Student: What chemical problem does this site pose? The target shows a tryptophan and several methionines, which call for greasy contact, but arginines, a glutamate and exposed backbone lie close by, and those call for charge and hydrogen bonds. A small binder has to satisfy both. The target is a DUF192 domain-containing protein from Bacteria, and the starting design is a helical minibinder of 64 residues.
Target sequence: MRRLSAFLFCFLLAGPVAAEPALRQLEVSGHVLNVEVAHTQPARARGLMFRQSLPENSGMLFVFPQAGPHSMWMMNTDIPLSVAFLDERGVVLNIAGMMPRTATAHRSAGSAKYALEMNIGWFTARNIKAGTKVTGLDKVPAAE
Starting design: MSEKMREIREKVEGAMGQSFTDLVEIIRQFIEKASEEEVEELMEFLREKFEEDSLEKIMKEVFQ

Predicted structure:
């Protein structure tokens, strides 16, 4: 009853616009962030398409089924974002700033397993660059 | 319109967000299995949904 009631309460608070219940905590350079995980093709393809804002330390982690060259874009996305492409070990390959409503395809600099999206400038403000390791990925669901 | 064509239109509309890679893969997988008529129907739909420049980028990746 107590645990189930709290769980039901969380679902009611998470209405149509609210955050996903599958938030995962990651860490990079001592900074904690909380991500929604997009590990299915529909979730990855949608991304943050209908979002109007993100909390400062919230983002989305895209989990691809295979490491390889991957591209992200902002064609129907309204908030400015930064993307960090990560290899299988969680090491940042490259970072790109992405402007809302643009069709630029932002490509990974190498074989990426993940893409991590945060509010624009989030990585730069924290001196996070290519070669930096993101941790906490072992708890993230595998791609489906 | 067939159920198959309805399904791919829905998949494409739901994939107009952020993973360019996954949009390309959705389209490629459909084209690999589709008849010439079904490909023509899909192309007509894509021209309605994407500006010419965007569609050119997508199809370049779909066909290499």
């Amino acid at each position: 009853m107590r645990r189930l009631s709290a769980f039901l309460f969380c679902f009611l608070l998470a209405g149509p616009v609210a955050a996903e219940p599958a938030l995962r905590q990651l860490e990079v350079s001592g900074h904690v962030l909380n991500v929604e995980v997009a590990h299915t093709q529909p979730a990855r393809a949608r991304g943050l398409m209908f979002r109007q804002s993100l909390p400062e330390n919230s983002g989305m982690l895209f989990v691809f089924p295979q490491a390889g060259p991957h591209s992200m874009w902002m064609m129907n996305t309204d908030i400015p974002l930064s993307v960090a492409f990560l290899d299988e070990r969680g090491v940042v390959l490259n970072i790109a700033g992405m402007m809302p409503r643009t069709a630029t395809a932002h490509r990974s600099a190498g074989s990426a397993k993940y893409a991590l999206e945060m509010n624009i400038g989030w990585f730069t403000a924290r001196n996070i660059k290519a070669g930096t390791k993101v941790t906490g990925l072992d708890k993230v669901p595998a791609a489906e | 319109m067939s159920e198959k064509m309805r399904e791919i239109r829905e998949k494409v509309e739901g994939a107009m967000g952020q993973s360019f890679t996954d949009l390309v893969e959705i389209i490629r997988q459909f084209i690999e299995k589709a008849s010439e008529e079904e490909v023509e129907e899909l192309m007509e739909f894509l021209r309605e949904k994407f500006e010419e420049d965007s569609l050119e980028k997508i199809m370049k990746e779909v066909f290499q």

Tutor: The structures and binding effects we discuss are all computed; none has been measured. In the starting model, the binder's loop at residues 16 to 19 runs along target residues Arg44 to Leu48 and Trp73, helix 2 follows it, and Phe50 and helix 4 close over Trp73 and reach toward Arg107.

Student: The first mutant is D22N+F50W. Binder Asp22, in helix 2, hydrogen-bonds to target Gln41, lies against Gln41, Arg44 and Ala45, and forms a salt bridge with Arg44. Phe50, in a loop, covers Trp73 and Met75. What happens?

Tutor: The mutant is predicted to diminish binding by a large margin, so the starting design remains the template. The model no longer places the binder with confidence, so there are no new contacts to read. Asn22 has no charge to offer Arg44, which may contribute, but Trp50 changed too and the blame can't be divided.

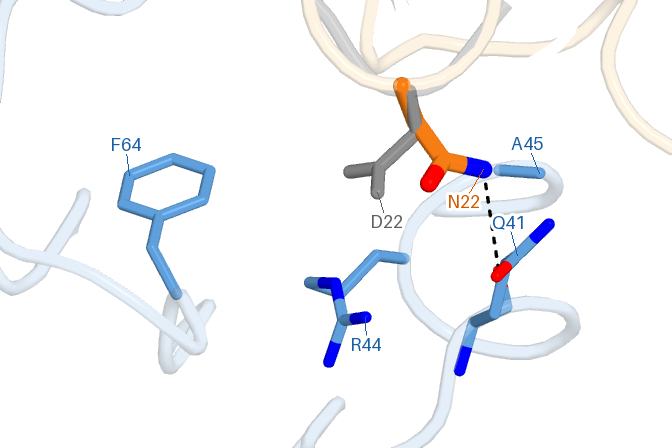
D22N, with the old side chain in gray, the new one in orange and target residues Gln41, Arg44, Ala45 and Phe64 in blue. The close-ups each come from a single predicted structure, whose polar contacts are dashed; a bond that most other predictions lack is treated as absent in the text.

Student: Next is Q18N+S54A. Loop residue Gln18 pairs backbone to backbone with Ala45 and Trp73, touches Gly47, Leu48 and Phe62, and its side chain hydrogen-bonds to Glu117 and to the backbone of Leu48. Ser54, in helix 4, only grazes Met75 and Ala103.

Tutor: This mutant is a better predicted binder, and it becomes the template. Asn18 gives up the pairing with Ala45 and the bond to Glu117, though it still touches Glu117, Gly47 and Phe62. Its side chain now bonds to the backbone of both Leu48 and Trp73, and it gains a hydrogen bond to Thr77. Ala54 rests on Trp73. Perhaps the shorter amide fits better and the apolar alanine suits the tryptophan, but the two arrived together.

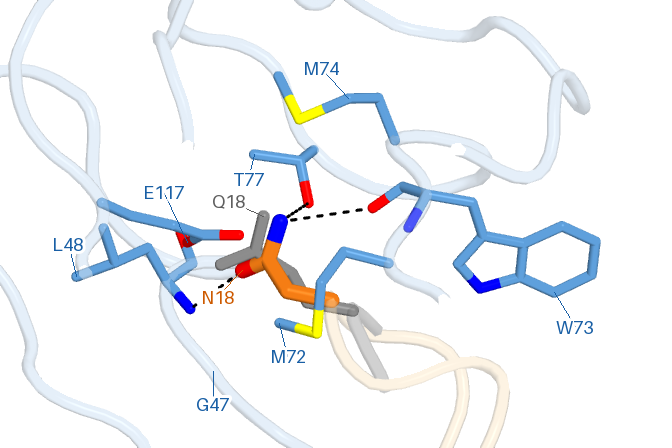
Q18N beside target residues Gly47, Leu48, Met72, Trp73, Met74, Thr77 and Glu117.

Student: Now G14E+K60E. Gly14, in helix 1, comes only marginally near Ala45, Arg46 and Met49, and Lys60, in helix 4, has no lasting contact with the target.

Tutor: The prediction hardly moves: this mutant scores level with the template, which is kept. Glu14 makes the same marginal contacts as the glycine, and Glu60 still touches nothing. Both positions probably sit too far out at the edge to matter much.

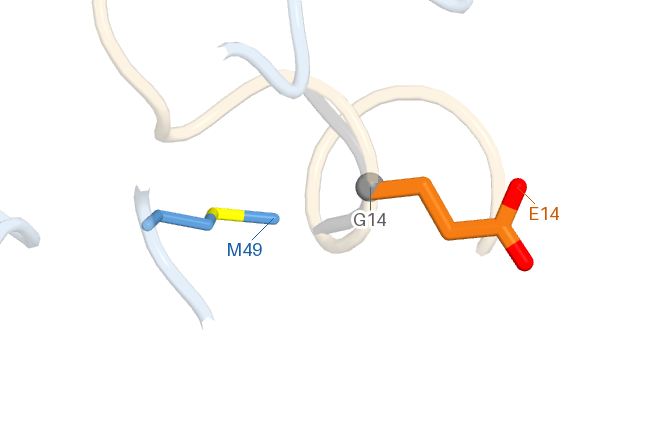
G14E near target residue Met49.

Student: What about E13R+G17A? Glu13, in helix 1, brushes Met49. Gly17, in the loop, pairs with the backbone of Ala45, and its own backbone also hydrogen-bonds to Trp73.

Tutor: It scores far below the template, which stands. The predicted complex loses its definition, so neither new residue can be assigned contacts. Even a methyl group may be too much where the loop lies so close to the target, though the charge reversal at position 13 could share the blame.

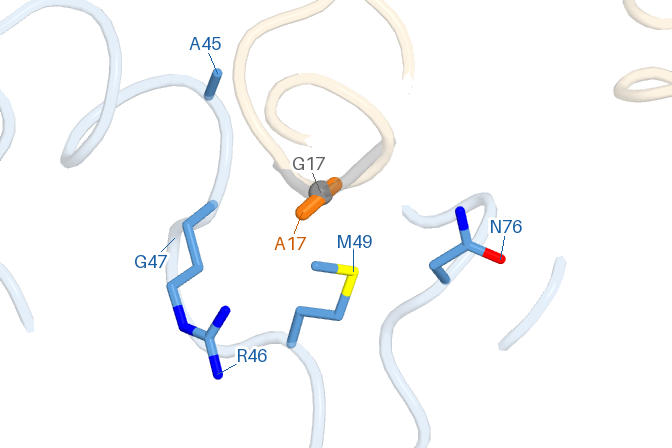
G17A with target residues Ala45, Arg46, Gly47, Met49 and Asn76.

Student: F20M+L23Y changes two helix 2 residues. Phe20 pairs with the backbone of Ser71 and covers Ser71, Trp73 and Ala105, while Leu23 lies on Trp73.

Tutor: The mutant is a poorer predicted binder, by a clear but not drastic margin, so the template is unchanged. Met20 and Tyr23 keep the contacts of the residues they replace. Around them, Gly17's backbone bond moves from Trp73 to Thr77, Ala54 comes off Trp73, and Met16 and Asn18 gain backbone pairings with Asn76 and Ala45. Those gains and losses don't settle why the score falls.

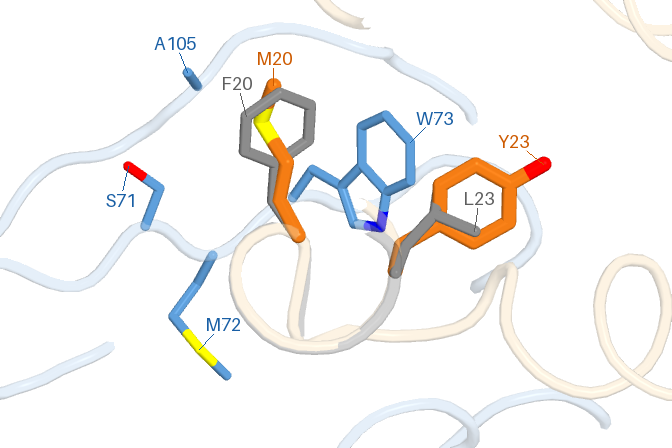
F20M and L23Y with target residues Ser71, Met72, Trp73 and Ala105.

Student: Next, A15F+S19I. Ala15, near the end of helix 1, just grazes Ala45. Ser19, in the loop, pairs with the backbone of Arg44 and touches Arg44 and Met72.

Tutor: Predicted binding drops sharply, and the template carries on as before. The binder's position becomes uncertain in the model. Both new side chains are much bulkier than the old ones, so crowding is a fair guess, but nothing here separates one from the other.

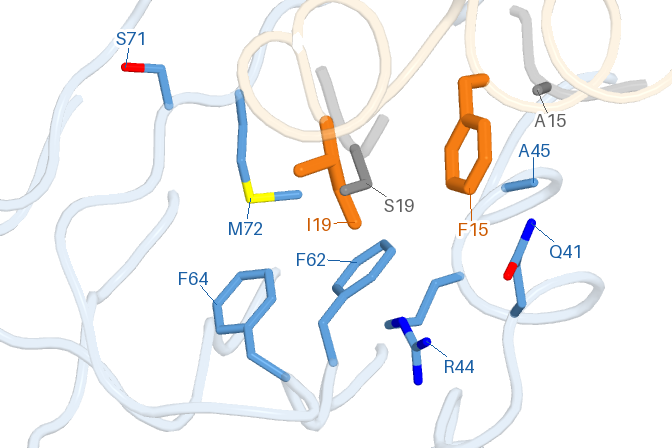
A15F and S19I with target residues Gln41, Arg44, Ala45, Phe62, Phe64, Ser71 and Met72.

Student: A15L+D53V returns to Ala15, with its slight contact to Ala45, and adds Asp53, in helix 4, which skims Ala103.

Tutor: Again the mutant scores far below the template, and neither substitution is kept. No trustworthy arrangement comes out of the model. Like phenylalanine, leucine is larger than alanine, which fits the idea of a tight spot at position 15, though D53V also removes a charge.

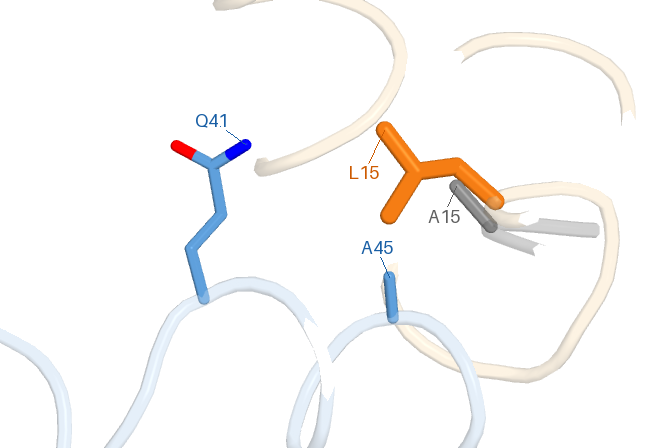
A15L with target residues Gln41 and Ala45.

Student: In N18H+F20Y, Asn18 has the contacts you described: Gly47, Phe62 and Glu117 beside it, with hydrogen bonds to Leu48, Trp73 and Thr77. Phe20 still covers Ser71, Trp73 and Ala105.

Tutor: This one is predicted to diminish binding severely, so the template holds. The interface can't be modelled reliably, and no replacement contacts can be named. Histidine has a bulkier ring in place of asparagine's small amide, and tyrosine brings a hydroxyl to a greasy position. Either could be at fault.

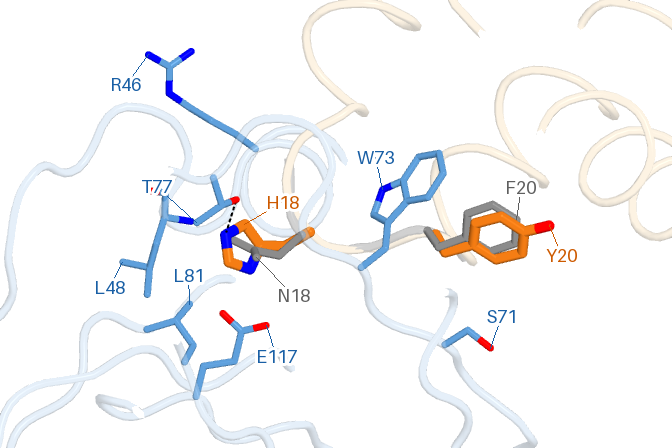
N18H and F20Y with target residues Arg46, Leu48, Ser71, Trp73, Thr77, Leu81 and Glu117.

Student: How about L23M+K57E? Leu23 rests on Trp73, and Lys57, in helix 4, lies loosely by Ala103.

Tutor: There is no real change in predicted binding, and the template stays. Met23 touches Trp73 only lightly. Glu57 skirts Ala103, Ala105 and Arg107, while elsewhere Thr21 reaches Phe64 and Glu61 forms a salt bridge with Arg107. The weaker hold on Trp73 may be offset by those gains.

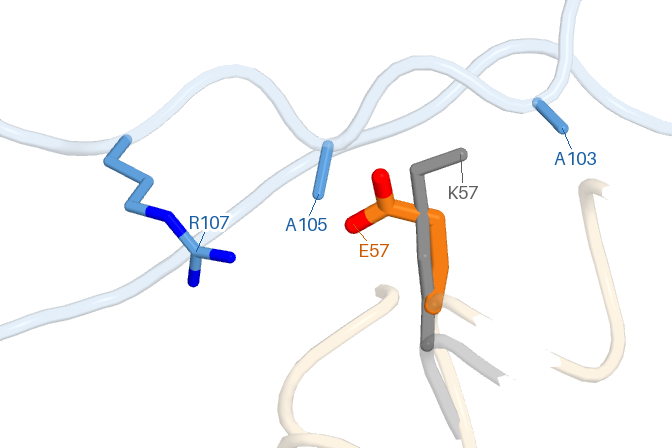
K57E with target residues Ala103, Ala105 and Arg107.

Student: K11R+G14E pairs two helix 1 positions: Lys11, with no steady contact, and Gly14, at the fringe by Ala45, Arg46 and Met49.

Tutor: The mutant is about as good a predicted binder as the template, so nothing is carried forward. Arg11 brushes Gln41, Glu14 sits where the glycine did, and Lys57 settles against Ala103. Arginine keeps lysine's positive charge, and neither site has much contact to lose.

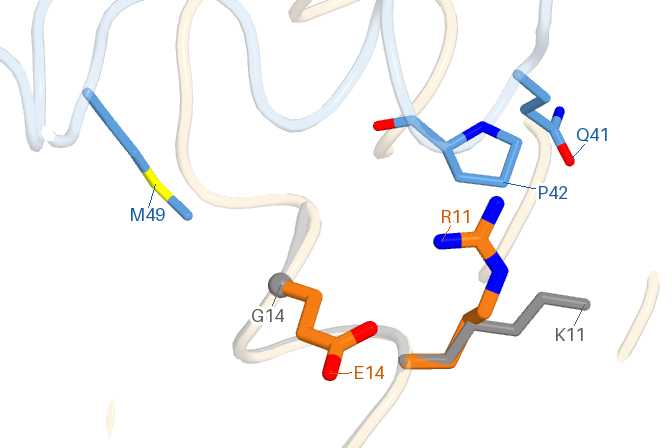
K11R and G14E with target residues Gln41, Pro42 and Met49.

Student: N18R+K60E puts a long, positive side chain in place of Asn18, with its hydrogen bonds to Leu48, Trp73 and Thr77. Lys60 touches nothing on the target.

Tutor: It scores far below the template, which survives. Yet Arg18 looks busy: it forms a salt bridge with Glu117, bonds to Thr77, pairs with Ala45 and Trp73, and touches Gly47, Met49, Phe62 and Thr77. The neighbors pay, since Gly17 loses its pairing with Ala45 and Ser19 its pairing with Arg44. K60E was harmless alongside G14E, so Arg18 is the likelier culprit, perhaps through its size.

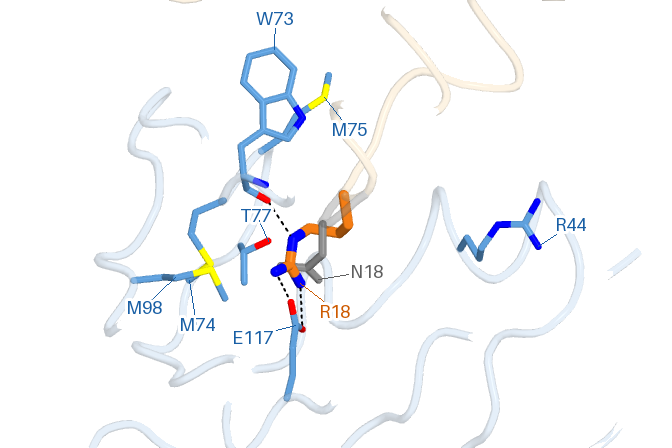
N18R with target residues Arg44, Trp73, Met74, Met75, Thr77, Met98 and Glu117.

Student: D22A+K57L removes a charge from each of two helices. Asp22 holds its salt bridge with Arg44 and touches Gln41 and Ala45, and Lys57 skims Ala103.

Tutor: Predicted binding falls steeply, and the template is retained. The model gives no dependable view of either new residue. Alanine can't form the salt bridge with Arg44, a plausible cause, but K57L may contribute.

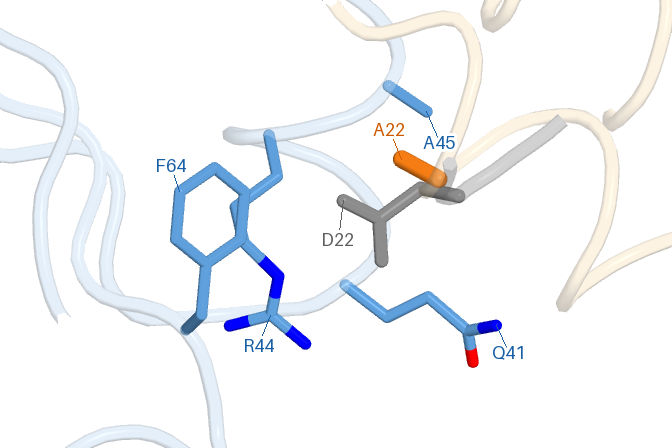
D22A with target residues Gln41, Arg44, Ala45 and Phe64.

Student: Then F20L+D53E. Phe20 pairs with Ser71's backbone and covers Ser71, Trp73 and Ala105. Asp53 only grazes Ala103.

Tutor: This mutant is predicted to boost binding, and it is the new template. Leu20 keeps the Ser71 pairing and its cover on Ser71 and Trp73 but leaves Ala105. Glu53 now rests against Ala103, Thr21 reaches Phe64, and Glu61 hydrogen-bonds to Ser71, while Ser19 loses its pairing with Arg44. The longer acid's extra reach may help, but the pair can't be split.

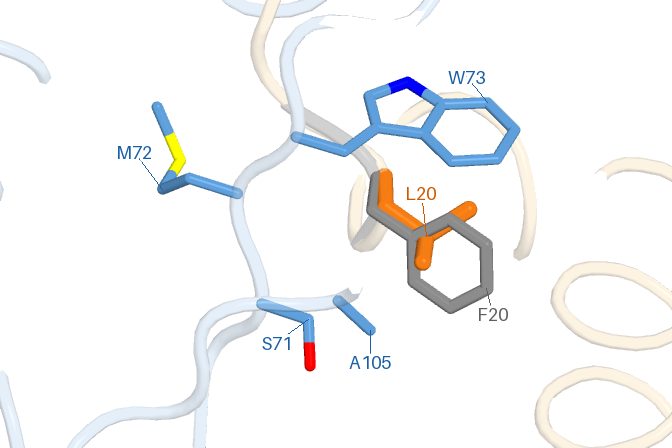
F20L with target residues Ser71, Met72, Trp73 and Ala105.

Student: N18S+D22E makes one side chain shorter and the other longer. Asn18 still bonds to Leu48, Trp73 and Thr77, and Asp22 to Arg44.

Tutor: The result is a much poorer predicted binder, so both asparagine and aspartate stay. The modelled complex is too uncertain to interpret. Serine lacks the amide, and glutamate keeps the negative charge, so if position 22 is to blame, charge alone isn't enough there and length counts too.

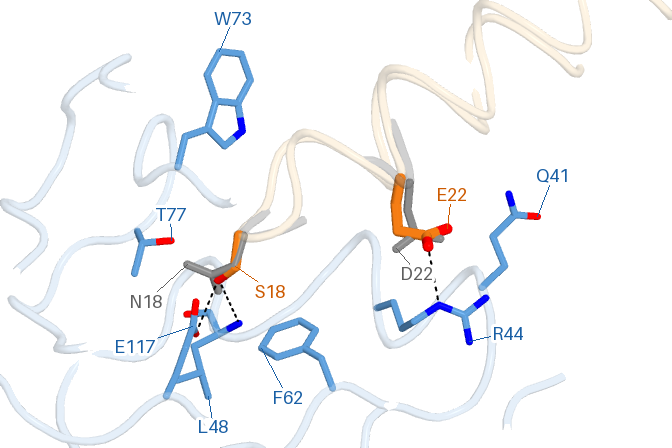
N18S and D22E with target residues Gln41, Arg44, Leu48, Phe62, Trp73, Thr77 and Glu117.

Student: R9K+G17P combines Arg9, in helix 1 and clear of the target, with Gly17, whose backbone bonds to Ala45 and Trp73.

Tutor: The mutant scores far below the template, which is not replaced. Its placement on the target is no longer credible. Proline has no backbone N-H to give and is rigid, so it may well disturb this loop. R9K is a mild change away from the interface and a less likely cause, though it was not tested alone.

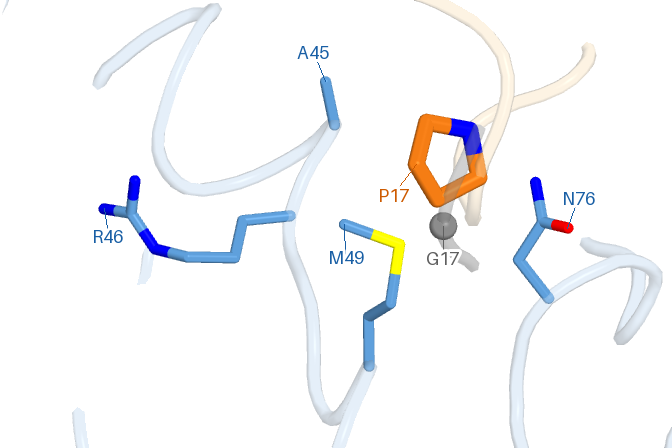
G17P with target residues Ala45, Arg46, Met49 and Asn76.

Student: G14N+D22N takes Gly14, at the margin near Met49, and Asp22, with its salt bridge to Arg44.

Tutor: A large predicted loss again, and the template remains. The model can't settle on a binding arrangement. Asn22 lacks the charge that Arg44 favors, as it did beside F50W. Gly14 has accepted glutamate twice, but asparagine there is untested by itself.

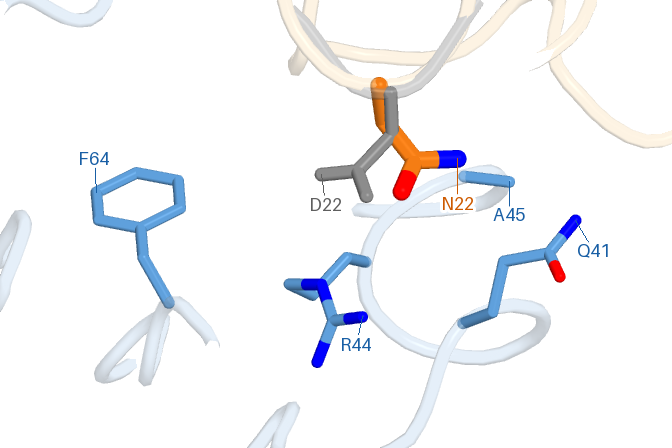
D22N with target residues Gln41, Arg44, Ala45 and Phe64.

Student: G17L+K57T places a greasy side chain at Gly17, where the backbone bonds to Ala45 and Trp73. Lys57 lightly meets Trp73, Ala103, Thr104 and Ala105.

Tutor: It is predicted to diminish binding greatly, and neither substitution is adopted. The interface dissolves into uncertainty. Leucine's bulk probably crowds the loop, in line with alanine and proline there, though K57T can't be cleared.

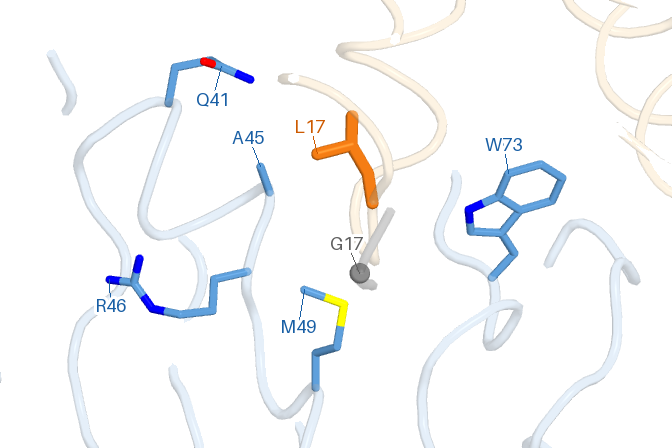
G17L with target residues Gln41, Ala45, Arg46, Met49 and Trp73.

Student: F63E+Q64E sits at the binder's tail. Phe63 has no steady contact, and Gln64 just brushes Arg107.

Tutor: The mutant scores above the template and replaces it. Glu64 forms a salt bridge with Arg107, while Glu63 still touches nothing. Opposite charges meeting at position 64 are the natural explanation, although F63E could help in ways the contacts don't show.

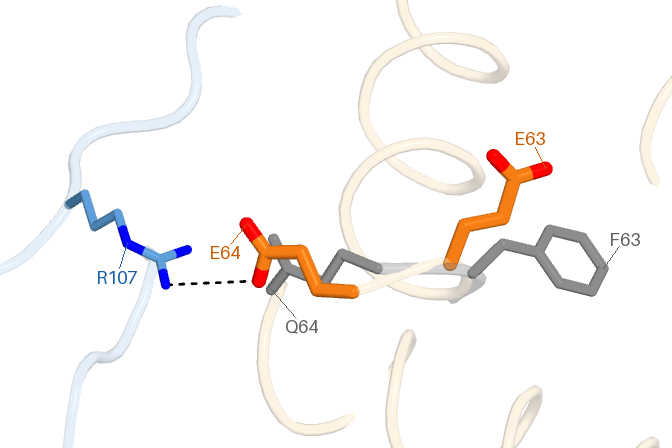
F63E and Q64E with target residue Arg107.

Student: And T21K+I58A? Thr21 lies against Phe64 and His70, pairs with Ser71's backbone, and also bonds to that backbone through its side chain. Ile58, in helix 4, covers Trp73.

Tutor: Predicted binding collapses, so the template keeps Thr21 and Ile58. No firm set of contacts emerges. Lysine puts a charge beside Phe64, and alanine offers Trp73 less greasy surface. Either loss could matter.

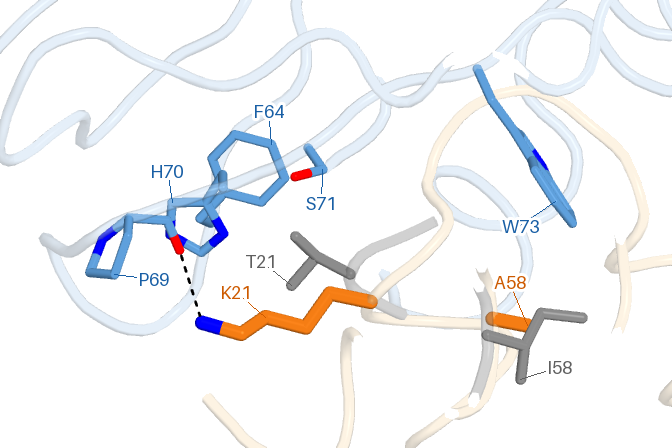
T21K and I58A with target residues Phe64, Pro69, His70, Ser71 and Trp73.

Student: So which design comes out best overall?

Tutor: The F63E+Q64E mutant, which also carries Q18N, S54A, F20L and D53E. It is a far better predicted binder than the starting design, and its modelled interface is confident.
Final design: MSEKMREIREKVEGAMGNSLTDLVEIIRQFIEKASEEEVEELMEFLREKFEEEALEKIMKEVEE

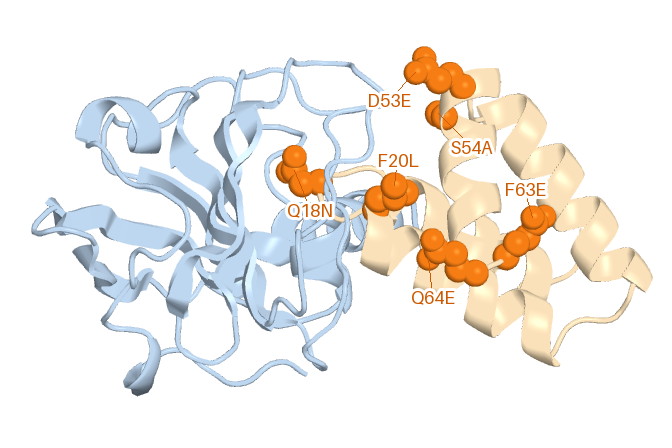
The whole final complex, with the target in pale blue, the binder in pale orange and the side chains that differ from the start as orange spheres.

Student: What, then, does this target want from a binder?

Tutor: The predictions favor a close-fitting loop first. Position 17 should stay glycine: alanine, proline and leucine all came with large losses, though always with a partner. Position 18 favors asparagine, whose small amide serves Leu48, Trp73 and Thr77. Glutamine was in the weaker starting design, and serine, histidine and arginine all appeared in failing mutants. Ala15 and Ser19 are best left small.

In helix 2, keep Asp22 for Arg44, since asparagine, alanine and even glutamate all accompanied steep drops. Keep Thr21 at Ser71. Trp73 wants greasy cover from Leu20, Leu23, Phe50, Ala54 and Ile58. Methionine at 23 was tolerated, while tyrosine at 20 or 23 appeared only in poorer mutants.

Near Arg107, acids such as Glu61 and Glu64 look well suited, and Glu53 can rest on Ala103. Positions 14 and 60 accept glutamate but gain nothing from it. Above all, avoid bulk in the tight loop and avoid removing the acid that faces Arg44. Because the substitutions came in pairs, these remain leanings of the predictions, not proven rules.